# Designing a minibinder for a DUF1488 domain-containing protein

Target, a DUF1488 domain-containing protein: MEIIELEPSVSADGRAVIFQLSTRGRDLECAVTREALEQHFWLQRDAGEERVLKTFADGRKRITAVAERKMLARPGEKVLLTIADFAARG

Starting binder: SSEEEEIERIIEKAKEQVENVSYDPEGLQELFEILEESPGGVQEAFQELLNSLSDEEAEKKKKVALLIFKENGAEKAVEALYYMAKRYKKEQ

Modelled complex:
Amino acid sequence: MEIIELEPSVSADGRAVIFQLSTRGRDLECAVTREALEQHFWLQRDAGEERVLKTFADGRKRITAVAERKMLARPGEKVLLTIADFAARG
Amino acid sequence: SSEEEEIERIIEKAKEQVENVSYDPEGLQELFEILEESPGGVQEAFQELLNSLSDEEAEKKKKVALLIFKENGAEKAVEALYYMAKRYKKEQ
Repeated sequence: MEIIELEPSVSADGRAVIFQLSTRGRDLECAVTREALEQHFWLQRDAGEERVLKTFADGRKRITAVAERKMLARPGEKVLLTIADFAARG
Repeated sequence: SSEEEEIERIIEKAKEQVENVSYDPEGLQELFEILEESPGGVQEAFQELLNSLSDEEAEKKKKVALLIFKENGAEKAVEALYYMAKRYKKEQ
């Protein structure tokens, strides 16, 4: 009947991808910035929405893992992933 | 020179076979993570190369990179991608 998971979409200002994180019985709306996709996911500068969404899809597994980690560290807060969230590896 | 020749041969072989590369976003992401952990700024240098290309050429370059990684392993892939990025900068 009704889909509880949202398809990823580019935000109205074009600066982020909005997506849903479903983990441990929770559904949270999350975002990842265009700049993070450019720096860490091979997004070309000035890419259009179609390419942005493809880049997100290509990196979804890693993006989801980082989002889950940040959600657990800051319960109840909206999750926004930035460049810094991916640079903390290692 | 013989080290550069080996890298050039690896790249050319991958270019010849790029049309046969299937869509593999997980493998591509794994390669990207390896580049981020590698010294010398290879991830940033390769990104600059990709930014200079059309959508079609950038996608082909990513497929070439992925094929090198799958056939030659991470160390050779890092070397080859760095070589491609350095050659691009010299050709500016």

Every structure and binding outcome here is a prediction from a computed model of the interface, not a measurement.

1. What does Y23G/E30A/E36F/P39V do in the binder's helix 2 and flanking loops? Predicted affinity falls, so the starting design remains the current lead. Neither design docks reliably, leaving no contacts to explain the result. Chemically, the variant removes two negative charges and may loosen the loops by adding a glycine and losing a proline.

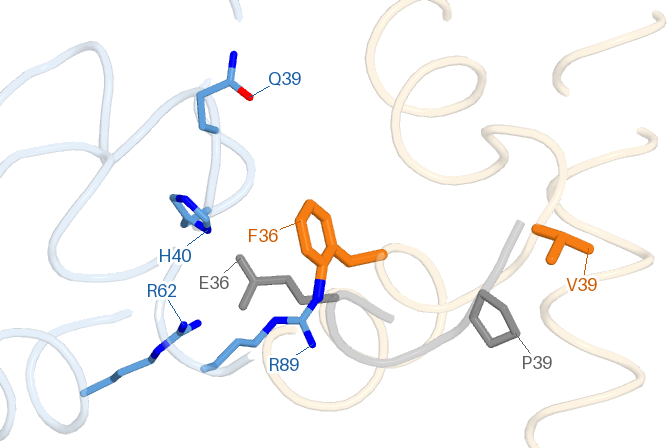
Binder substitutions E36F/P39V are shown with target Q39, H40, R62 and R89, with old side chains gray, new ones orange and target residues blue. Each close-up shows one of several predicted models, with close polar atoms joined by dashes; the text follows the consensus of the predictions, so the two can differ.

2. How does F32D/L50K, in helices 2 and 3, affect the complex? It is predicted to destabilize it. Both substitutions trade a hydrophobic side chain for a charged one, which is costly to bury, but without a dependable pose for either design that explanation is tentative.

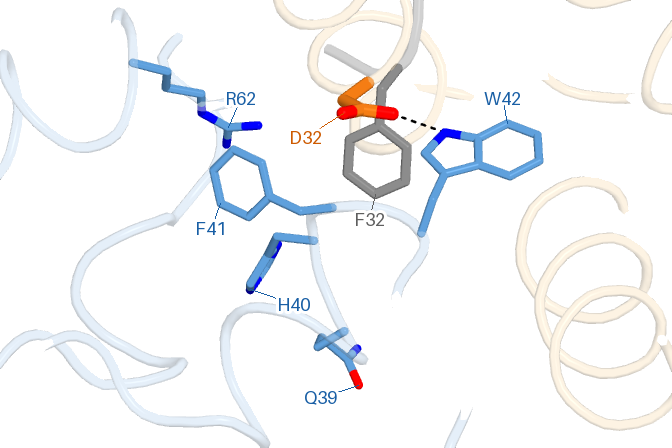
Binder substitution F32D is shown with target Q39, H40, F41, W42 and R62.

3. What follows from E26L/Q47A/L50N/E59R, spread across helices 2, 3 and 4? Predicted affinity falls. The variant removes one charge, reverses another, shortens a glutamine and again makes binder position 50 polar. Its placement on the target is uncertain, and no single substitution can be blamed.

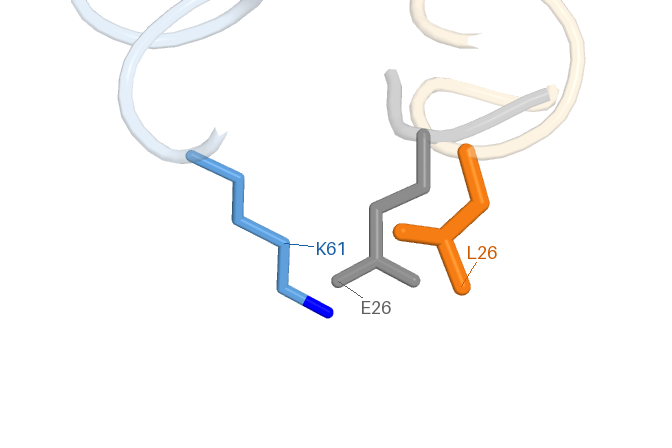
Binder substitution E26L is shown with target K61.

4. How does the binder fare with E33R/L35P in helix 2? The pair is predicted to destabilize the complex. There are no trustworthy contacts to compare, though proline tends to disrupt a helix and the charge reversal may also contribute.

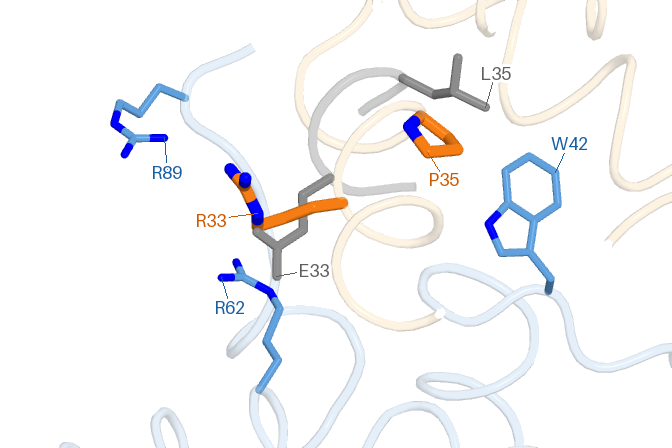
Binder substitutions E33R/L35P appear with target W42, R62 and R89.

5. What does F32Y/E33Q do in the same helix? Predicted affinity rises, and this variant becomes the current lead. A credible pose now emerges, with binder Y32 resting against target H40 and W42, and binder Q33 against target R62. Tyrosine keeps an aromatic ring while adding a hydroxyl, which may suit a partly polar surface, and glutamine keeps glutamate's length without its charge. Their contributions cannot be separated.

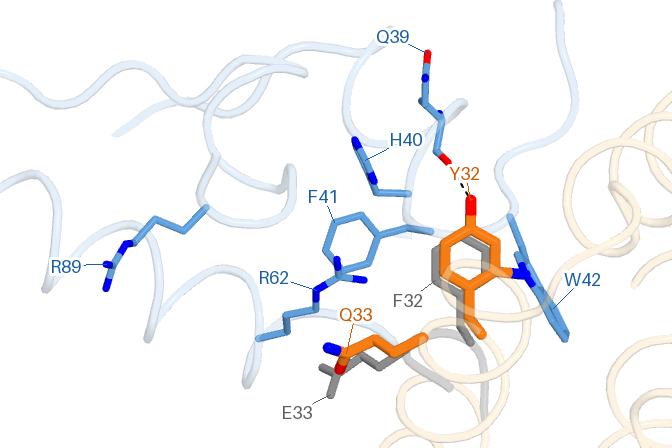
Binder substitutions F32Y/E33Q appear with target residues including H40, W42 and R62.

6. Where does F46I/N51Y/A58D/K62W, in helices 3 and 4, take predicted affinity? It falls. In the current lead, binder F46 and K62 lie against target W42, with K62 also hydrogen bonding to its backbone. Binder N51 bonds to the backbone of target R45, and binder A58 grazes target Q44. The variant has no reliable pose, perhaps because it disturbs both the packing and the backbone bonds along this target loop.

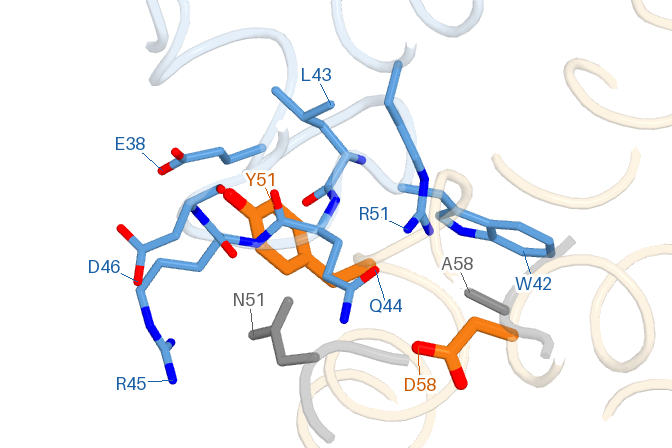
Binder substitutions N51Y/A58D are laid onto the earlier design's pose, with target residues including W42, Q44 and R45.

7. What happens with P25K/S52Q/S54E/A65M, stretching from helix 2 to helix 4? Predicted affinity falls sharply, and the docking becomes uncertain. Binder P25 sits against target D58 in the current lead, whereas binder S52 has no consistent partner, and S54 and A65 only brush target Q44 and W42, respectively. Losing the compact, rigid proline is a plausible cause, though it is not tested alone.

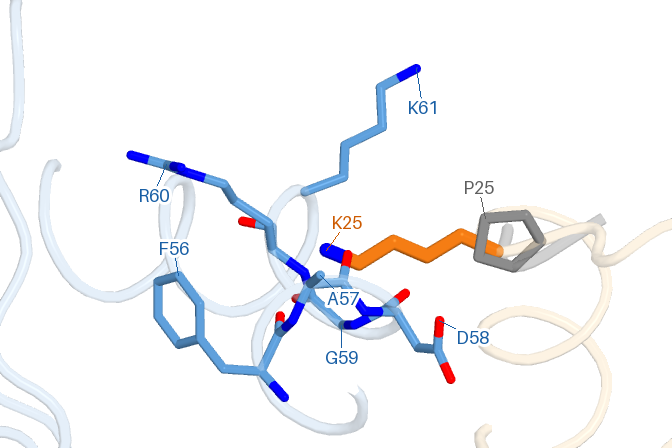
Binder substitution P25K is laid onto the earlier design's pose, with target residues F56 through K61.

8. How does E59D/K62L in helix 4 affect the complex? It is predicted to stabilize it, and both substitutions enter the current lead. Binder E59 forms a salt bridge with target R51 but lies near the negative target D58. The shorter D59 keeps the bridge without that close approach, which may relieve repulsion. Binder L62 gives up the lysine's contacts with target W42, and binder L28 also loses touch with that residue, so the contacts offer no clear benefit from K62L.

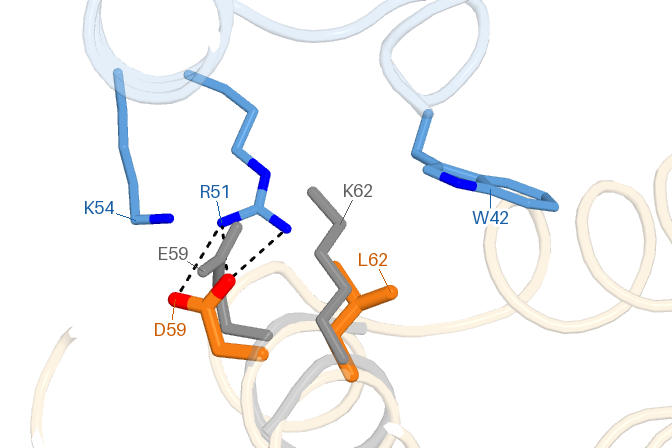
Binder substitutions E59D/K62L are shown with target W42, R51 and K54.

9. What does P25K/E36Y do in helix 2? It is predicted to destabilize the complex greatly, and no dependable pose remains. The variant replaces the proline beside target D58 and a glutamate that hydrogen bonds to target H40 and forms a salt bridge with target R62. Tyrosine cannot supply that negative charge, but P25K also appears in the earlier sharp decline, so either substitution could be responsible.

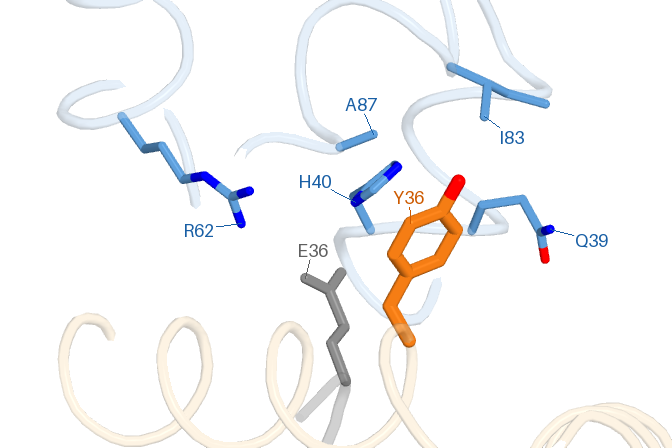
Binder substitution E36Y appears with target residues including Q39, H40 and R62.

10. What comes of Y23W/Q47R, in the loop before helix 2 and in helix 3? Predicted affinity rises sharply, making this the current lead. Binder W23 keeps the tyrosine's packing and hydrogen bond with target D58, and its larger ring also reaches target K54. Binder R47 exchanges a hydrogen bond to the backbone of target L43 for one to that of target E38, and lies against target W42. Elsewhere, binder Q29 gains a bond to the backbone of target D58, and binder Q33 meets target R89. Greater reach may help at either substituted position.

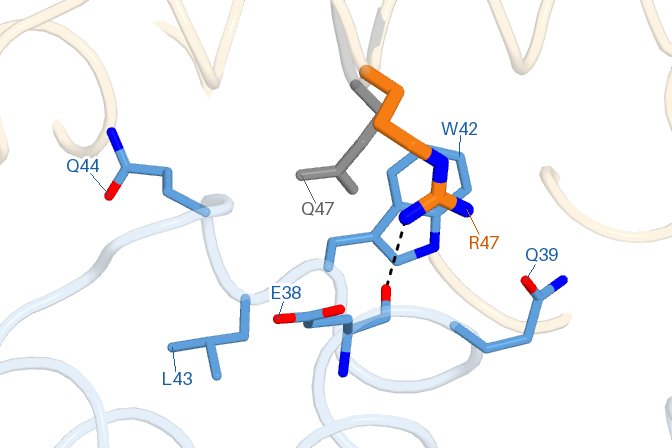
Binder substitution Q47R is shown with target E38, Q39, W42, L43 and Q44.

11. How does E36R/R47G/L50K/S54T fare, in helices 2 and 3 and the following loop? Predicted affinity falls steeply, and the binder shifts on the target. Binder R36 leaves the glutamate's partner, target H40, for target W42 and the backbone of Q39. Binder G47 and K50 only skim target W42, losing the hydrogen bonds to target E38 and Q44, while binder T54 loses a faint contact with target Q44. Thinner packing around the target's tryptophan and the lost bonds probably both matter.

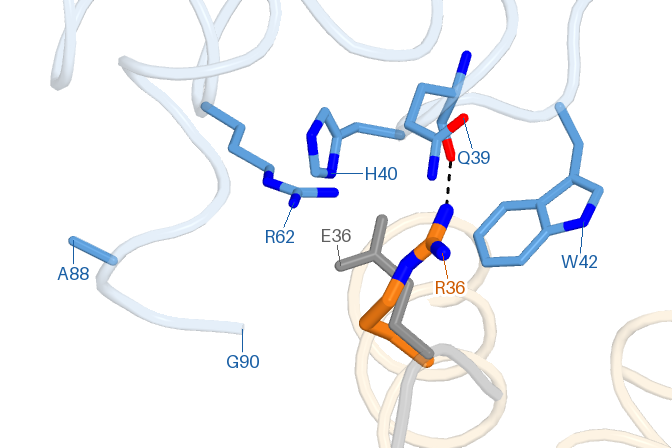
Binder substitution E36R appears with target residues including Q39, H40 and W42.

12. What is the effect of Q29H/D59E in helices 2 and 4? The pair is predicted to destabilize the complex substantially. Binder Q29 nestles against target F41, G59 and R62, hydrogen bonding to R62 and the backbone of target D58. H29 retains only the packing with R62, suggesting that its ring cannot reproduce the amide's geometry. Binder E59 keeps the aspartate's salt bridge to target K54 but loses the one to target R51.

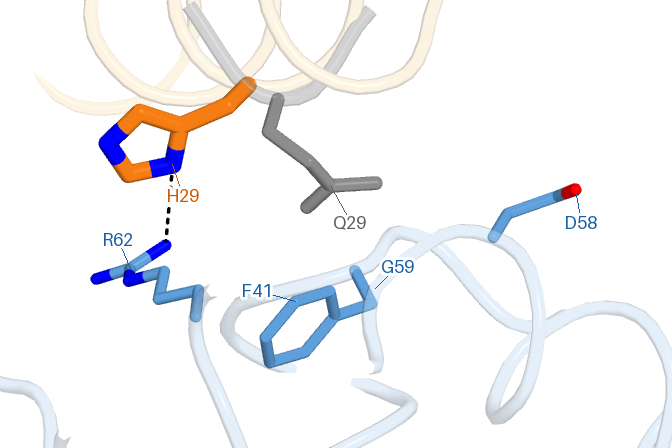
Binder substitution Q29H is shown with target F41, D58, G59 and R62.

13. What does N51R/L53Y do in helix 3 and the adjoining loop? It brings a large fall in predicted affinity. Where binder N51 hydrogen bonds to the backbone of target R45, the new arginine puts a positive charge near that positive residue, probably causing repulsion. The binder's backbone also loses its hydrogen bonds to target Q44 at positions 50 and 53, showing that side-chain changes can disturb backbone contacts.

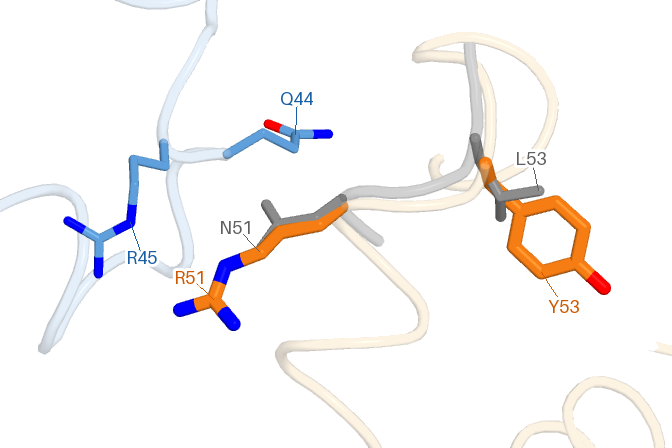
Binder substitutions N51R/L53Y are shown with target Q44 and R45.

14. How does predicted affinity respond to Q29W/D55Y in helices 2 and 4? It falls sharply, and the binder can no longer be placed with confidence. The variant removes the amide that bonds to target D58 and R62, along with binder D55's salt bridge to target R51. The aromatic replacements may be too bulky for one or both sites.

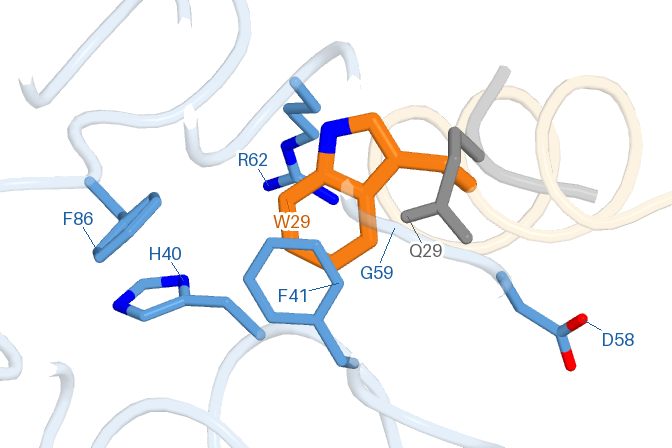
Binder substitution Q29W is laid onto the earlier design's pose, with target residues including F41, D58 and R62.

15. What follows from P25E/Q33E/E36Y/R47Q in helices 2 and 3? Predicted affinity falls. Binder E25 touches target D58 and G59, binder E33 forms a salt bridge with target R89, and binder Q47 bonds to the backbone of target L43 in place of E38. However, binder Y36 loses the hold on target H40, and binder W23, E26 and Q29 lose packing with target K54, K61 and F41, respectively. These losses appear to outweigh the new contacts.

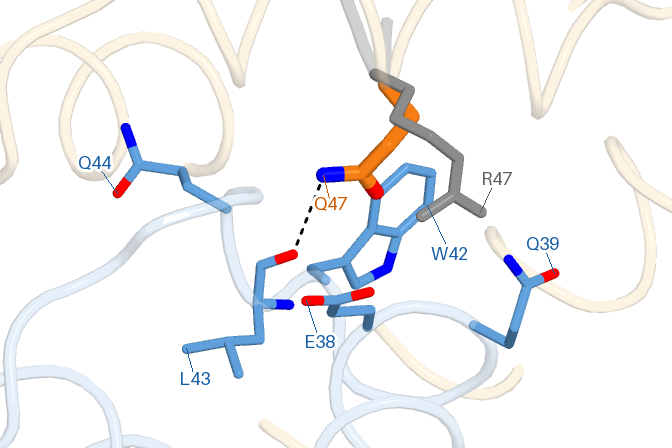
Binder substitution R47Q appears with target E38, Q39, W42, L43 and Q44.

16. What does I34H/L50F do in helices 2 and 3? Predicted affinity is essentially unchanged, and the current lead stays. Binder F50 preserves the leucine's packing with target W42 and its backbone hydrogen bond to target Q44, while binder H34 loses only a glancing contact with target R89. Position 50 therefore seems to tolerate another large hydrophobic side chain.

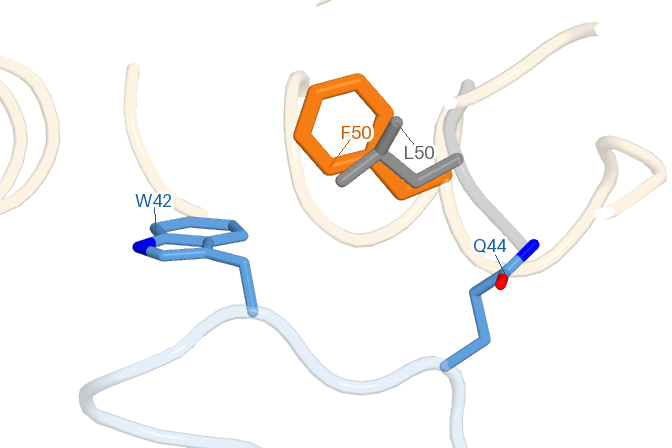
Binder substitution L50F is shown with target W42 and Q44.

17. How does Q43F/D55W, in helices 3 and 4, affect the complex? It is predicted to destabilize it severely, leaving no reliable pose. In the current lead, binder Q43 rests on target W42 and binder D55 pairs with target R51. An aromatic residue at position 55 again accompanies a large decline, which suggests crowding, although Q43F could also contribute.

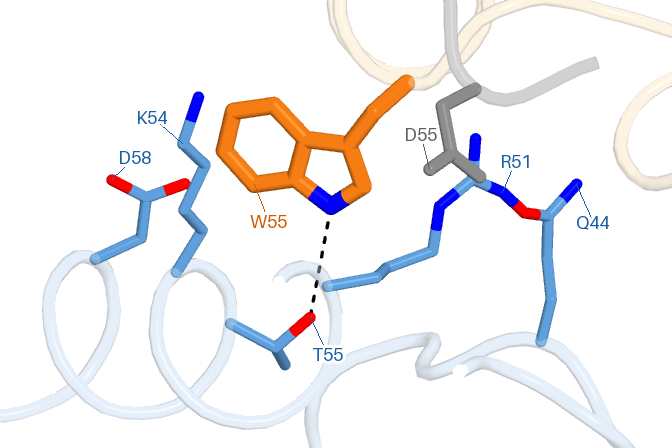
Binder substitution D55W appears with target residues including Q44, R51 and K54.

18. What happens with Q29N/D55A/A58L/L62K in helices 2 and 4? Predicted affinity rises, and the variant becomes the current lead. Binder N29 keeps contact with target F41 and the bond to the backbone of target D58, but lets go of target G59 and R62. Binder A55 still touches target R51, without a salt bridge. Binder L58 fits against target W42 and Q44, where alanine hardly reaches the target, and binder L50 and L81 gain packing with target Q44 and W42, respectively. This fuller packing may outweigh the lost bonds and the like charges of binder K62 and target R51.

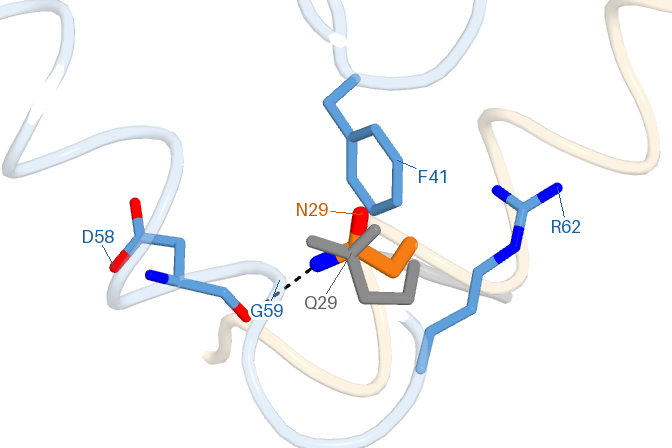
Binder substitution Q29N is shown with target F41, D58, G59 and R62.

The best design overall is variant 18: SSEEEEIERIIEKAKEQVENVSWDPEGLNELYQILEESPGGVQEAFRELLNSLSAEELDKKKKVALLIFKENGAEKAVEALYYMAKRYKKEQ

It carries Y23W/Q29N/F32Y/E33Q/Q47R/D55A/A58L/E59D, with position 62 back to its original lysine. Its predicted affinity is far above that of the starting design, and its interface is modelled with confidence.

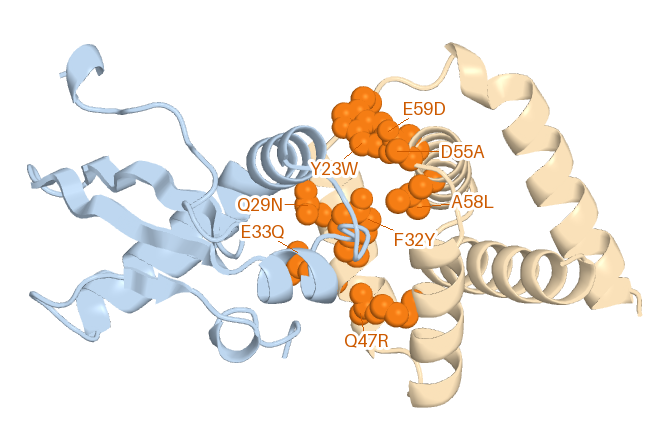
The whole final complex shows the target in pale blue and the binder in pale orange, with side chains that differ from the start as orange spheres.

The predictions favor a binder that surrounds target W42 with aromatic and aliphatic side chains, here Y32, L35, F46, L50, L58 and L81. Hydrogen bonds border this patch: binder E36 to target H40, binder R47 to target E38 and Q39, binder N51 to target R45, and the binder's backbone at positions 50 and 53 to target Q44. Near target D58, the favored binder has a hydrogen-bonding aromatic at 23, proline at 25 and an amide at 29. Binder Q33 lies against target R62 and R89, while the acidic binder residues E26, E37 and D59 pair with target K61, R89 and R51, respectively.

The predictions disfavor rings at binder positions 29 and 55, polar or charged side chains at 50, arginine at 51 beside target R45, and replacement of binder P25 or E36. Because every variant combines substitutions, these preferences are inferences, but together they point to close hydrophobic packing around target W42 with well-fitted polar groups at its rim.